The target is a bacterial DUF5678 domain-containing protein: MDKDDLWIVEHFSELVTKHAGKYVAVVNETLVAVGNSGKEVEAKARELEPNKMPSVLRVPREQDMACLL

The starting binder is a nanobody of 122 residues: QVQLVESGGGVVQAGGSLRLSCAASGSDFSIQLMAWYRQAPGNVRRLVAAILPRNGRTNYEDSVRGRFTISRDNAENTVSLQMNSLKPEDTAIYYCNVLRPVRGEIRPGDSWGQGTQVTVSS

The site on the target centres on a helical stretch, where hydrophobic I8, V9 and F12 lie among polar D5, E10, S13 and E14. It extends to a strand carrying V56, L57 and R58, and to the tail from E62 to L69. The nanobody meets it mainly with its three CDR loops, and we number straight along each chain, with no antibody scheme.

Every structure and outcome here comes from computer prediction rather than laboratory measurement. In each round we alter the binder and compare it with the parent sequence, the best design up to that point.

Is R100E something we'd regret ordering? Probably, since binding is predicted to get worse. In the parent, CDR3's R100 rests against the target's M1, while the variant has no dependable bound arrangement. Glutamate is shorter and reverses the charge, which may be unwelcome near such an acidic helix.

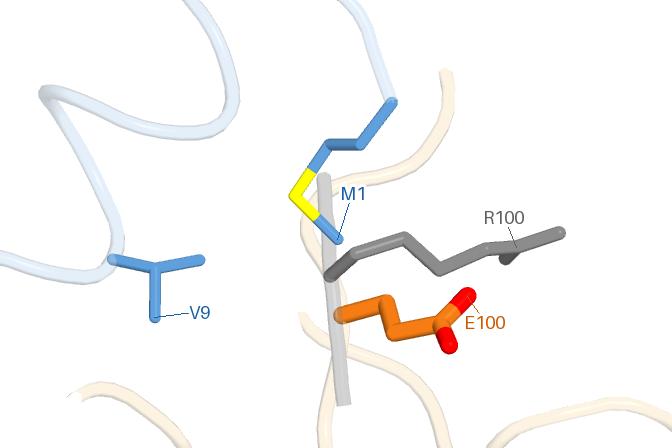
R100E beside target M1 and V9, with the old side chain gray, the new one orange and the target's residues blue. Dashes in these pictures mark polar contacts in a single prediction; the text goes by what most predictions agree on, which may be fewer bonds.

Does L52I/L99V/R100Y make the binder hold the target better? No, it is predicted to bind worse, and its position on the target becomes uncertain. The parent's L52, in CDR2, lies against target F12 and S13, its L99 grazes V9 and L68, and its R100 meets M1. Isoleucine and valine branch close to the backbone and may fit awkwardly, but we cannot single out any replacement.

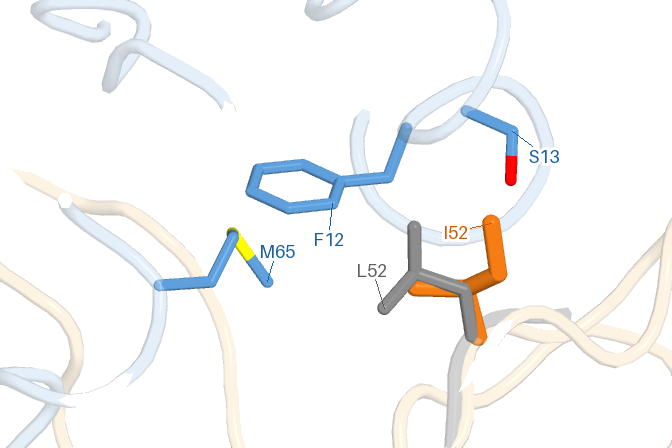
L52I, laid onto the parent's pose, with target F12, S13 and M65.

If N59F/L99E were made, would binding suffer? Yes, the prediction is that it would, and no convincing complex emerges. CDR2's N59 touches target M65 and hydrogen-bonds to the backbone of A66, a bond that a phenylalanine side chain cannot make. L99E meanwhile puts a charge near the target's hydrophobic V9 and L68. Either could be responsible.

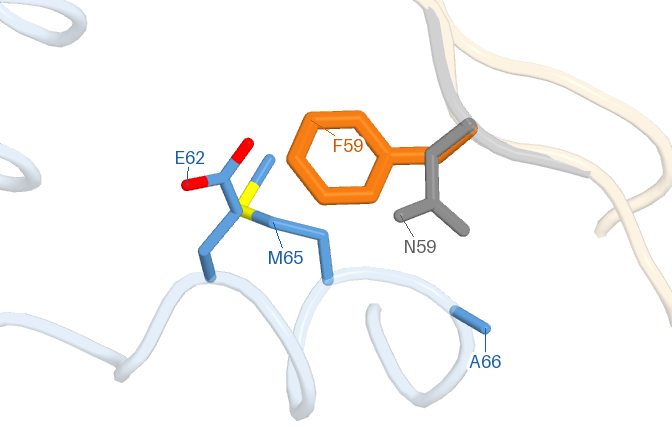
N59F, laid onto the parent's pose, with target E62, M65 and A66.

Would we regret R107K? Not really: predicted binding is about the same. Arginine and lysine both just brush target L69, so keeping a long, positive side chain at this marginal CDR3 position seems to change little. Elsewhere, binder L47 and E105 gain packing against target M65 and R58, while binder P53 loses its backbone hydrogen bond to S13. We keep the parent.

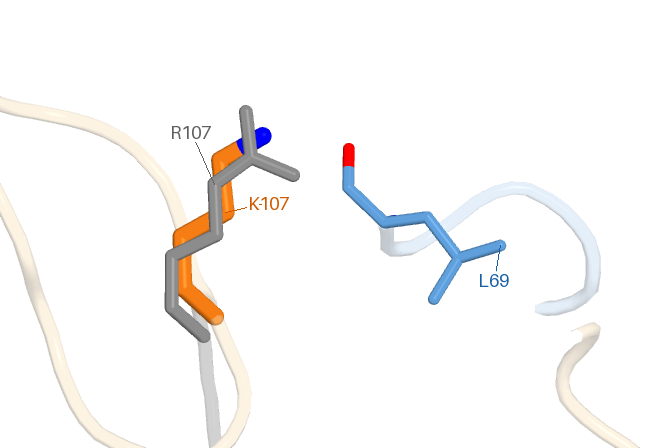
R107K next to target L69.

Does P53R strengthen binding? No, the modelled binding is weaker, with no reliable placement on the target. The parent's P53 hydrogen-bonds through its backbone to target S13. Arginine might seem a good match for an acidic helix, but it may be too large for this spot in CDR2, and it gives up proline's stiffness.

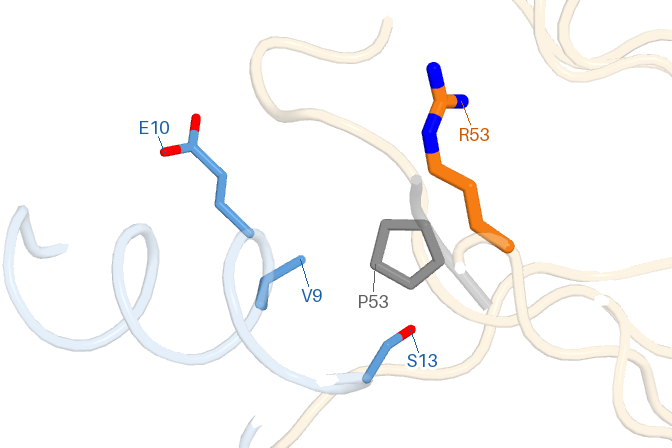
P53R with target V9, E10 and S13.

Would binding suffer with I31N? Yes, it is expected to, and the complex is no longer well defined. CDR1's I31 leans on target E10, whose side chain has a hydrocarbon stem beneath its charged tip. Short, neutral asparagine plausibly offers little to either part.

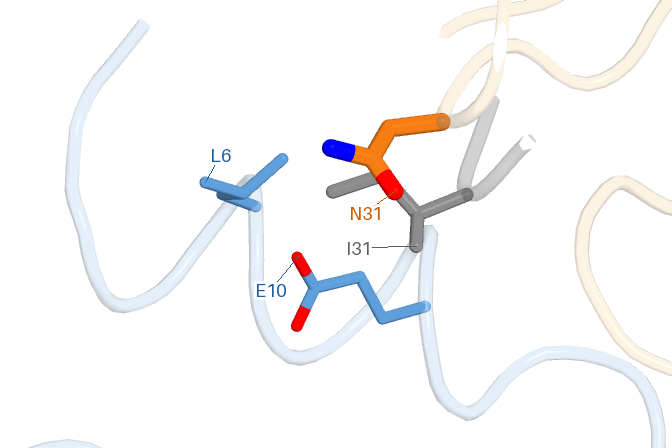
I31N near target L6 and E10.

Is I31V/P101F an order we'd come to regret? Probably, because computed binding drops and the binder finds no clear seat. Valine shortens the side chain that meets target E10. Phenylalanine replaces a compact CDR3 proline nestled against target D5, I8 and V9, and could crowd them or loosen the loop. This round cannot separate the two effects.

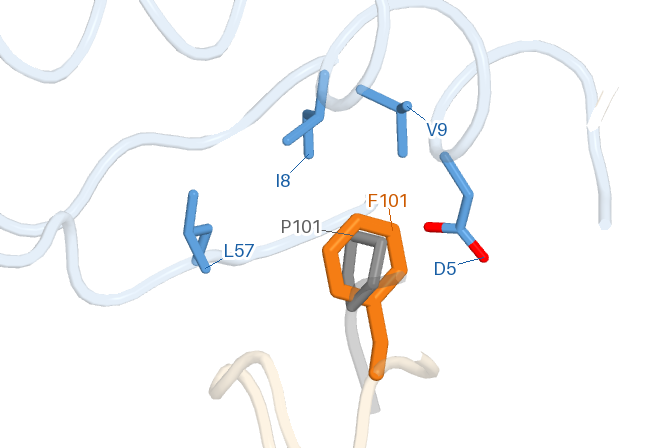
P101F among target D5, I8, V9 and L57.

Does P53T/N59Y give a better binder? Yes, predicted binding goes up. T53 packs against target S13, where proline made a backbone hydrogen bond. Y59 keeps the contact with target M65 but gives up asparagine's bond to A66. Binder R57 now lies against S13 and bonds to its backbone.

There are losses too: binder L47 leaves A66, L52 leaves S13, and R54 drops its bond to the backbone of E10. An aromatic ring is a good partner for methionine, which may help, though the gain belongs to the pair. Both replacements enter the parent sequence.

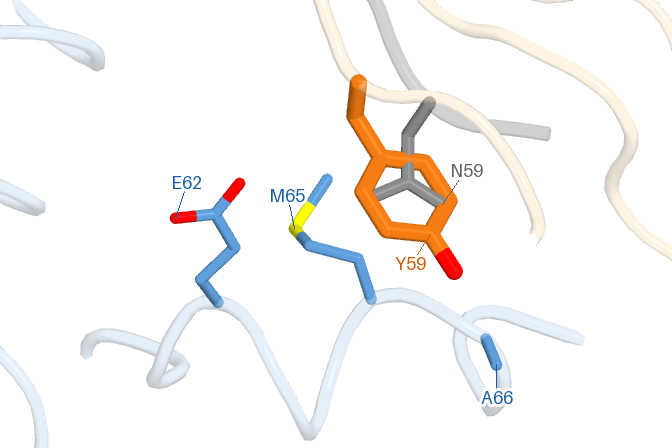
N59Y with target E62, M65 and A66.

If we made L33Y, would binding be hurt? Yes, and badly, according to the prediction, which offers no trustworthy complex. CDR1's L33 sits against target V9 and F12, in the hydrophobic middle of the site. Tyrosine is longer, more rigid and polar at its tip, so it probably cannot occupy a space that suits leucine's shape.

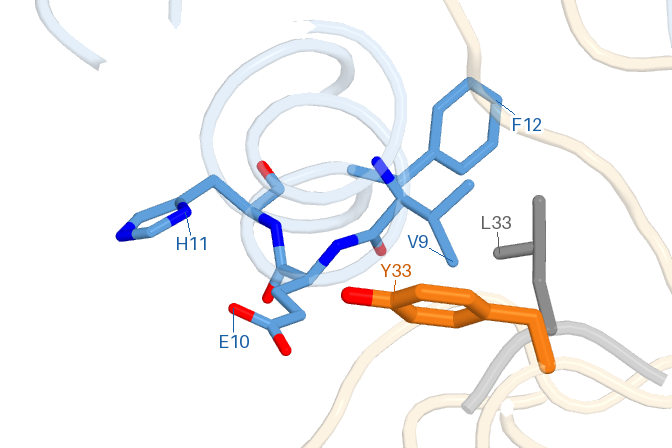
L33Y, laid onto the parent's pose, with target V9, E10, H11 and F12.

Would we be sorry to have ordered S30N/I106H/R107S? Very likely: predicted binding is far worse, and the docking is uncertain. Binder S30 only skims target L6 and V9, as R107 does L69. I106, however, fits against target F12, L57 and L68. A polar histidine in that greasy cluster is the natural suspect, although it is never tested alone.

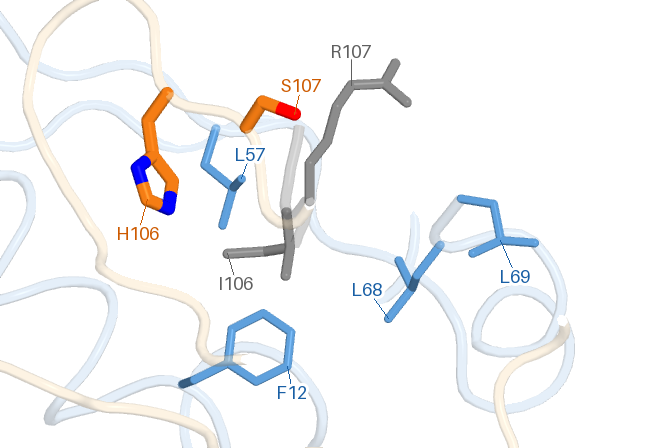
I106H and R107S, laid onto the parent's pose, with target F12, L57, L68 and L69.

Does S30M/P101Y/R107F tighten the binder's grip? No, it is computed to bind far worse and settles into no credible position. Bulky hydrophobic groups replace the lightly engaged S30 and R107, and tyrosine replaces the proline against target D5, I8 and V9. Both variants with an aromatic ring at 101 have now lost ground, which hints at limited room, but each carries other replacements.

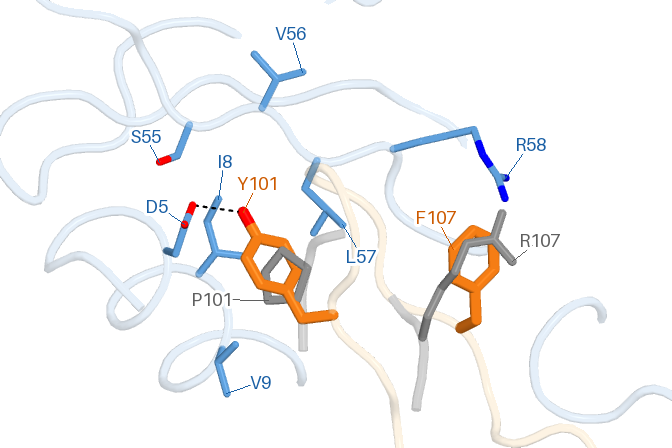
P101Y and R107F with target D5, I8, V9 and the stretch from S55 to R58.

Would binding suffer if L52A were made? No, it is predicted to improve greatly. Leucine lies against target F12 and M65, whereas alanine touches E10, and the whole binder shifts. Binder Q32 reaches target L6, framework L47 meets F12, and framework R45 forms a backbone-to-backbone hydrogen bond with C67. Binder T53 and R57 give up their contacts with S13.

Leucine may have been propping the surfaces apart, so that trimming it lets other residues settle in. A side chain can touch the target and still be in the way. L52A joins the parent sequence.

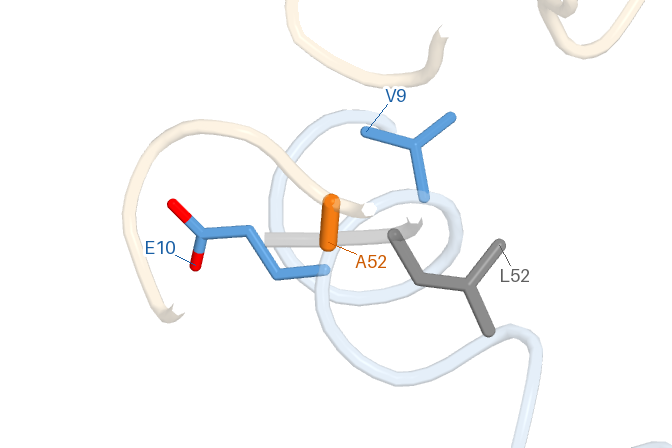
L52A with target V9 and E10, the previous binder laid onto the new pose.

Is R57N/Y59N/I106L something we'd regret? Very probably, as modelled binding falls sharply. Binder R57 has a salt bridge to target E14 in this parent, while N57 only grazes E10 and S13. Y59 spans target F12, S13, V16 and M65, but N59 loses the hydrophobic V16 and M65. L106 keeps isoleucine's contacts with F12 and L57, and binder L47 comes off F12. The visible losses point toward CDR2, without isolating a cause.

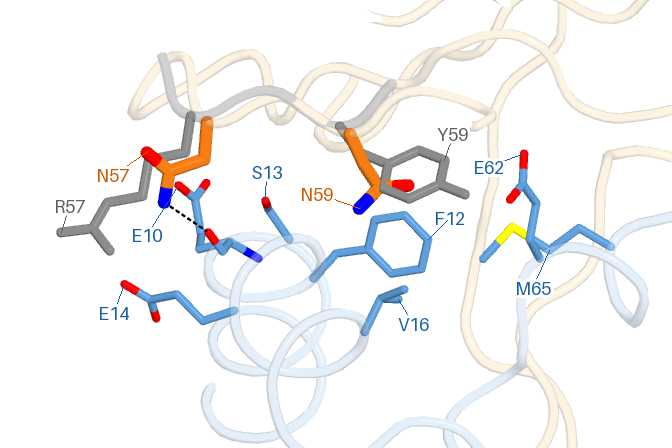
Y59N and R57N with target E10, F12, S13, E14, V16, E62 and M65.

Does L99I improve binding? No, the predicted binding is much worse. Leucine only just reaches target V9, and isoleucine makes no consistent contact. Binder D62 also loses its packing on target E62, and binder E105 its packing on R58. So small a local change hardly explains the size of the drop; perhaps leucine helps hold CDR3 in shape.

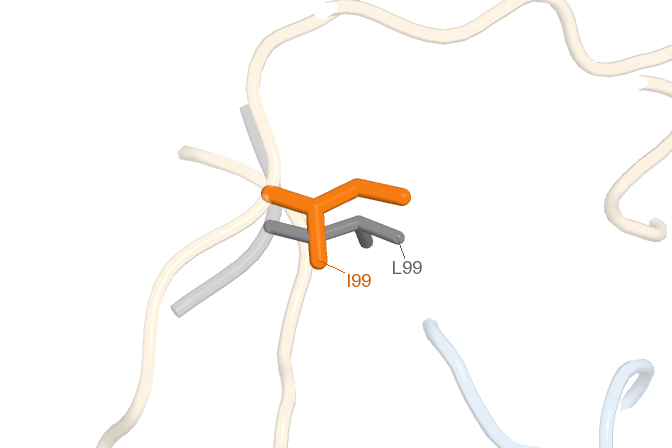
L99I, with no target residue close enough to be drawn.

If L33I were made, would binding pay a price? Yes, a heavy one in the prediction. Isoleucine still meets target V9 and F12, as leucine does. Yet binder Q32 leaves target L6, and binder L47 loses both its contact with F12 and a backbone hydrogen bond to M65. Taken with L33Y, this suggests that leucine's exact shape sets how the binder sits, and that being hydrophobic is not enough.

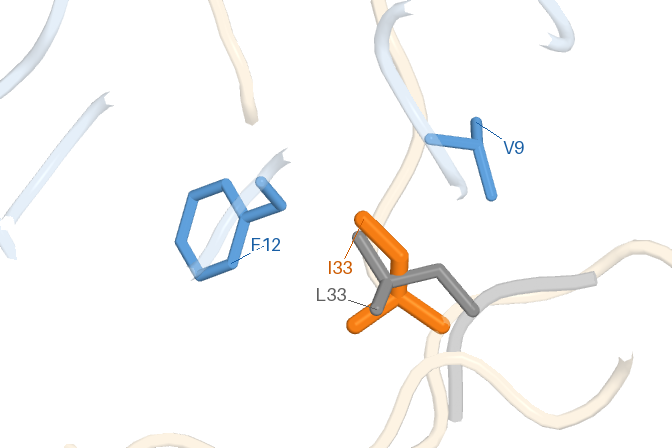
L33I against target V9 and F12.

Would we regret ordering Q32H/R57N? Not really, since computed binding barely moves. H32 rests on target L6 just as glutamine does. N57 surrenders the salt bridge to target E14 and only brushes E10. Unless histidine compensates, that bridge is dispensable, which shifts suspicion for the R57N/Y59N/I106L result toward positions 59 and 106. The parent sequence stays.

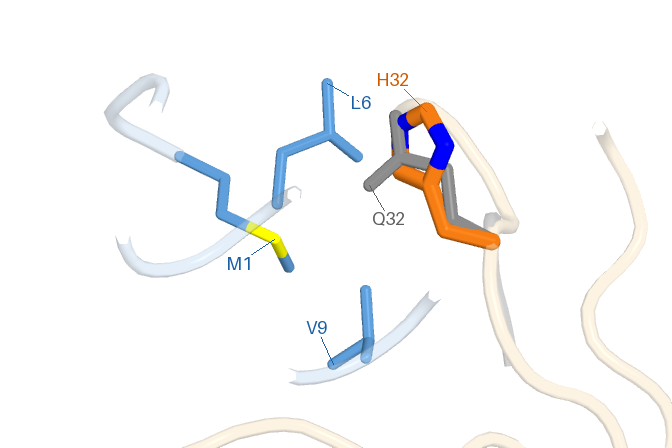
Q32H with target M1, L6 and V9.

Does R54Y/G104E/P108L help the binder bind? No, it is expected to bind far worse, with no dependable complex. Tyrosine cannot reproduce R54's salt bridge to target E10. G104 hydrogen-bonds backbone to backbone with target R58, and glutamate adds bulk and charge at that close approach. P108 only skims target C67, but may brace CDR3. Any of these could contribute.

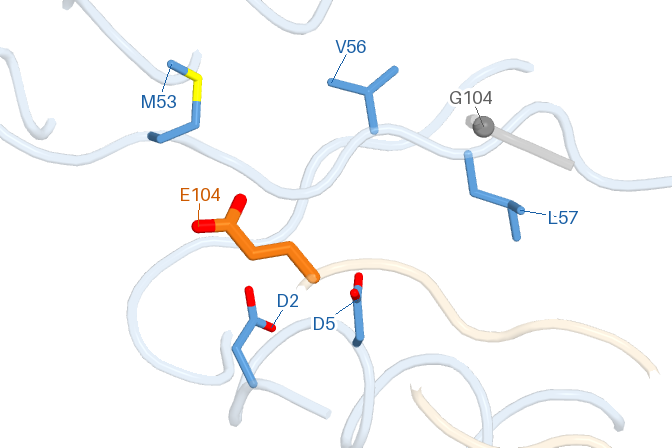
G104E, laid onto the parent's pose, with target D2, D5, M53, V56 and L57.

Would binding suffer under Q32L/Y59N? Yes, it is predicted to suffer severely, and the binder's placement is unresolved. Leucine replaces the glutamine on target L6, while asparagine replaces the ring covering target F12, S13, V16 and M65. Both variants that return to N59 fare very poorly, which supports a role for tyrosine, though Q32L may share the blame here.

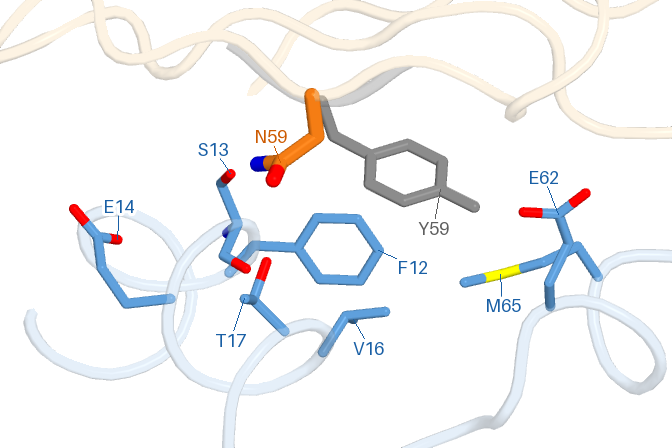
Y59N, laid onto the parent's pose, with target F12, S13, E14, V16, T17, E62 and M65.

Is I31R/T53P/G104A something we'd regret ordering? No, it improves predicted binding. Neither I31 nor T53 has a consistent target contact in the parent. R31 now lies along target L6 and E10 and forms a salt bridge with E10, offering the reach and charge that asparagine lacks. The restored P53 also meets E10. A104 keeps the backbone bond to target R58 and adds a methyl group against V56.

The binder shifts again. Its R54 forms a salt bridge with target E14, its N55 hydrogen-bonds to S13, and its R57 settles against S13. In exchange, the contacts of binder Q32, R45 and L47 with target L6, C67 and F12, respectively, disappear. The three replacements share the credit and are all kept.

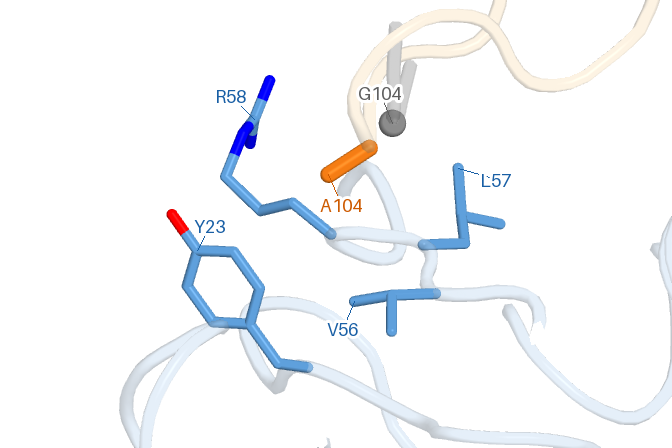
G104A with target Y23, V56, L57 and R58.

That gives the best design of the run: QVQLVESGGGVVQAGGSLRLSCAASGSDFSRQLMAWYRQAPGNVRRLVAAIAPRNGRTYYEDSVRGRFTISRDNAENTVSLQMNSLKPEDTAIYYCNVLRPVRAEIRPGDSWGQGTQVTVSS

It differs from the start by I31R/L52A/N59Y/G104A. Its predicted binding is far better, and its interface is modelled with confidence.

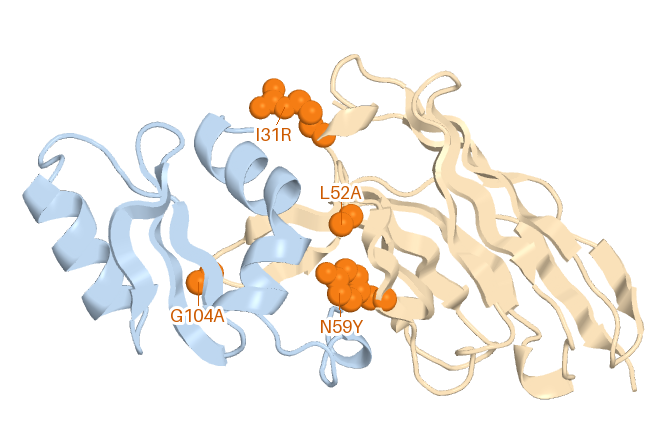
The final complex, with the target pale blue, the binder pale orange and the side chains that differ from the start as orange spheres.

So what does this target want from a binder? The predictions favor a closely fitted hydrophobic centre around target F12. Binder L33 covers V9 and F12, I106 meets F12, L57 and L68, and the ring of Y59 lies against F12, E62 and M65. Framework Y37 and L47 extend that surface along the target's tail.

Around this centre they favor positive side chains facing the target's glutamates, with R31 paired to E10 and R54 to E14. R57 pairs with target E62, though its earlier bridge seemed expendable. Binder E105 answers the target's positive R58. Compact residues suit the close approaches: alanine at 52, which brings the clearest single gain, proline at 53 and 101, and alanine at 104, where the backbone bonds to the target's strand.

The predictions disfavor exchanging leucine at 33 or 99, even for isoleucine, and putting asparagine at 31, arginine at 53 or glutamate at 100. On weaker evidence, from combined replacements, they also warn against aromatic rings at 101, histidine at 106 and giving up the tyrosine at 59.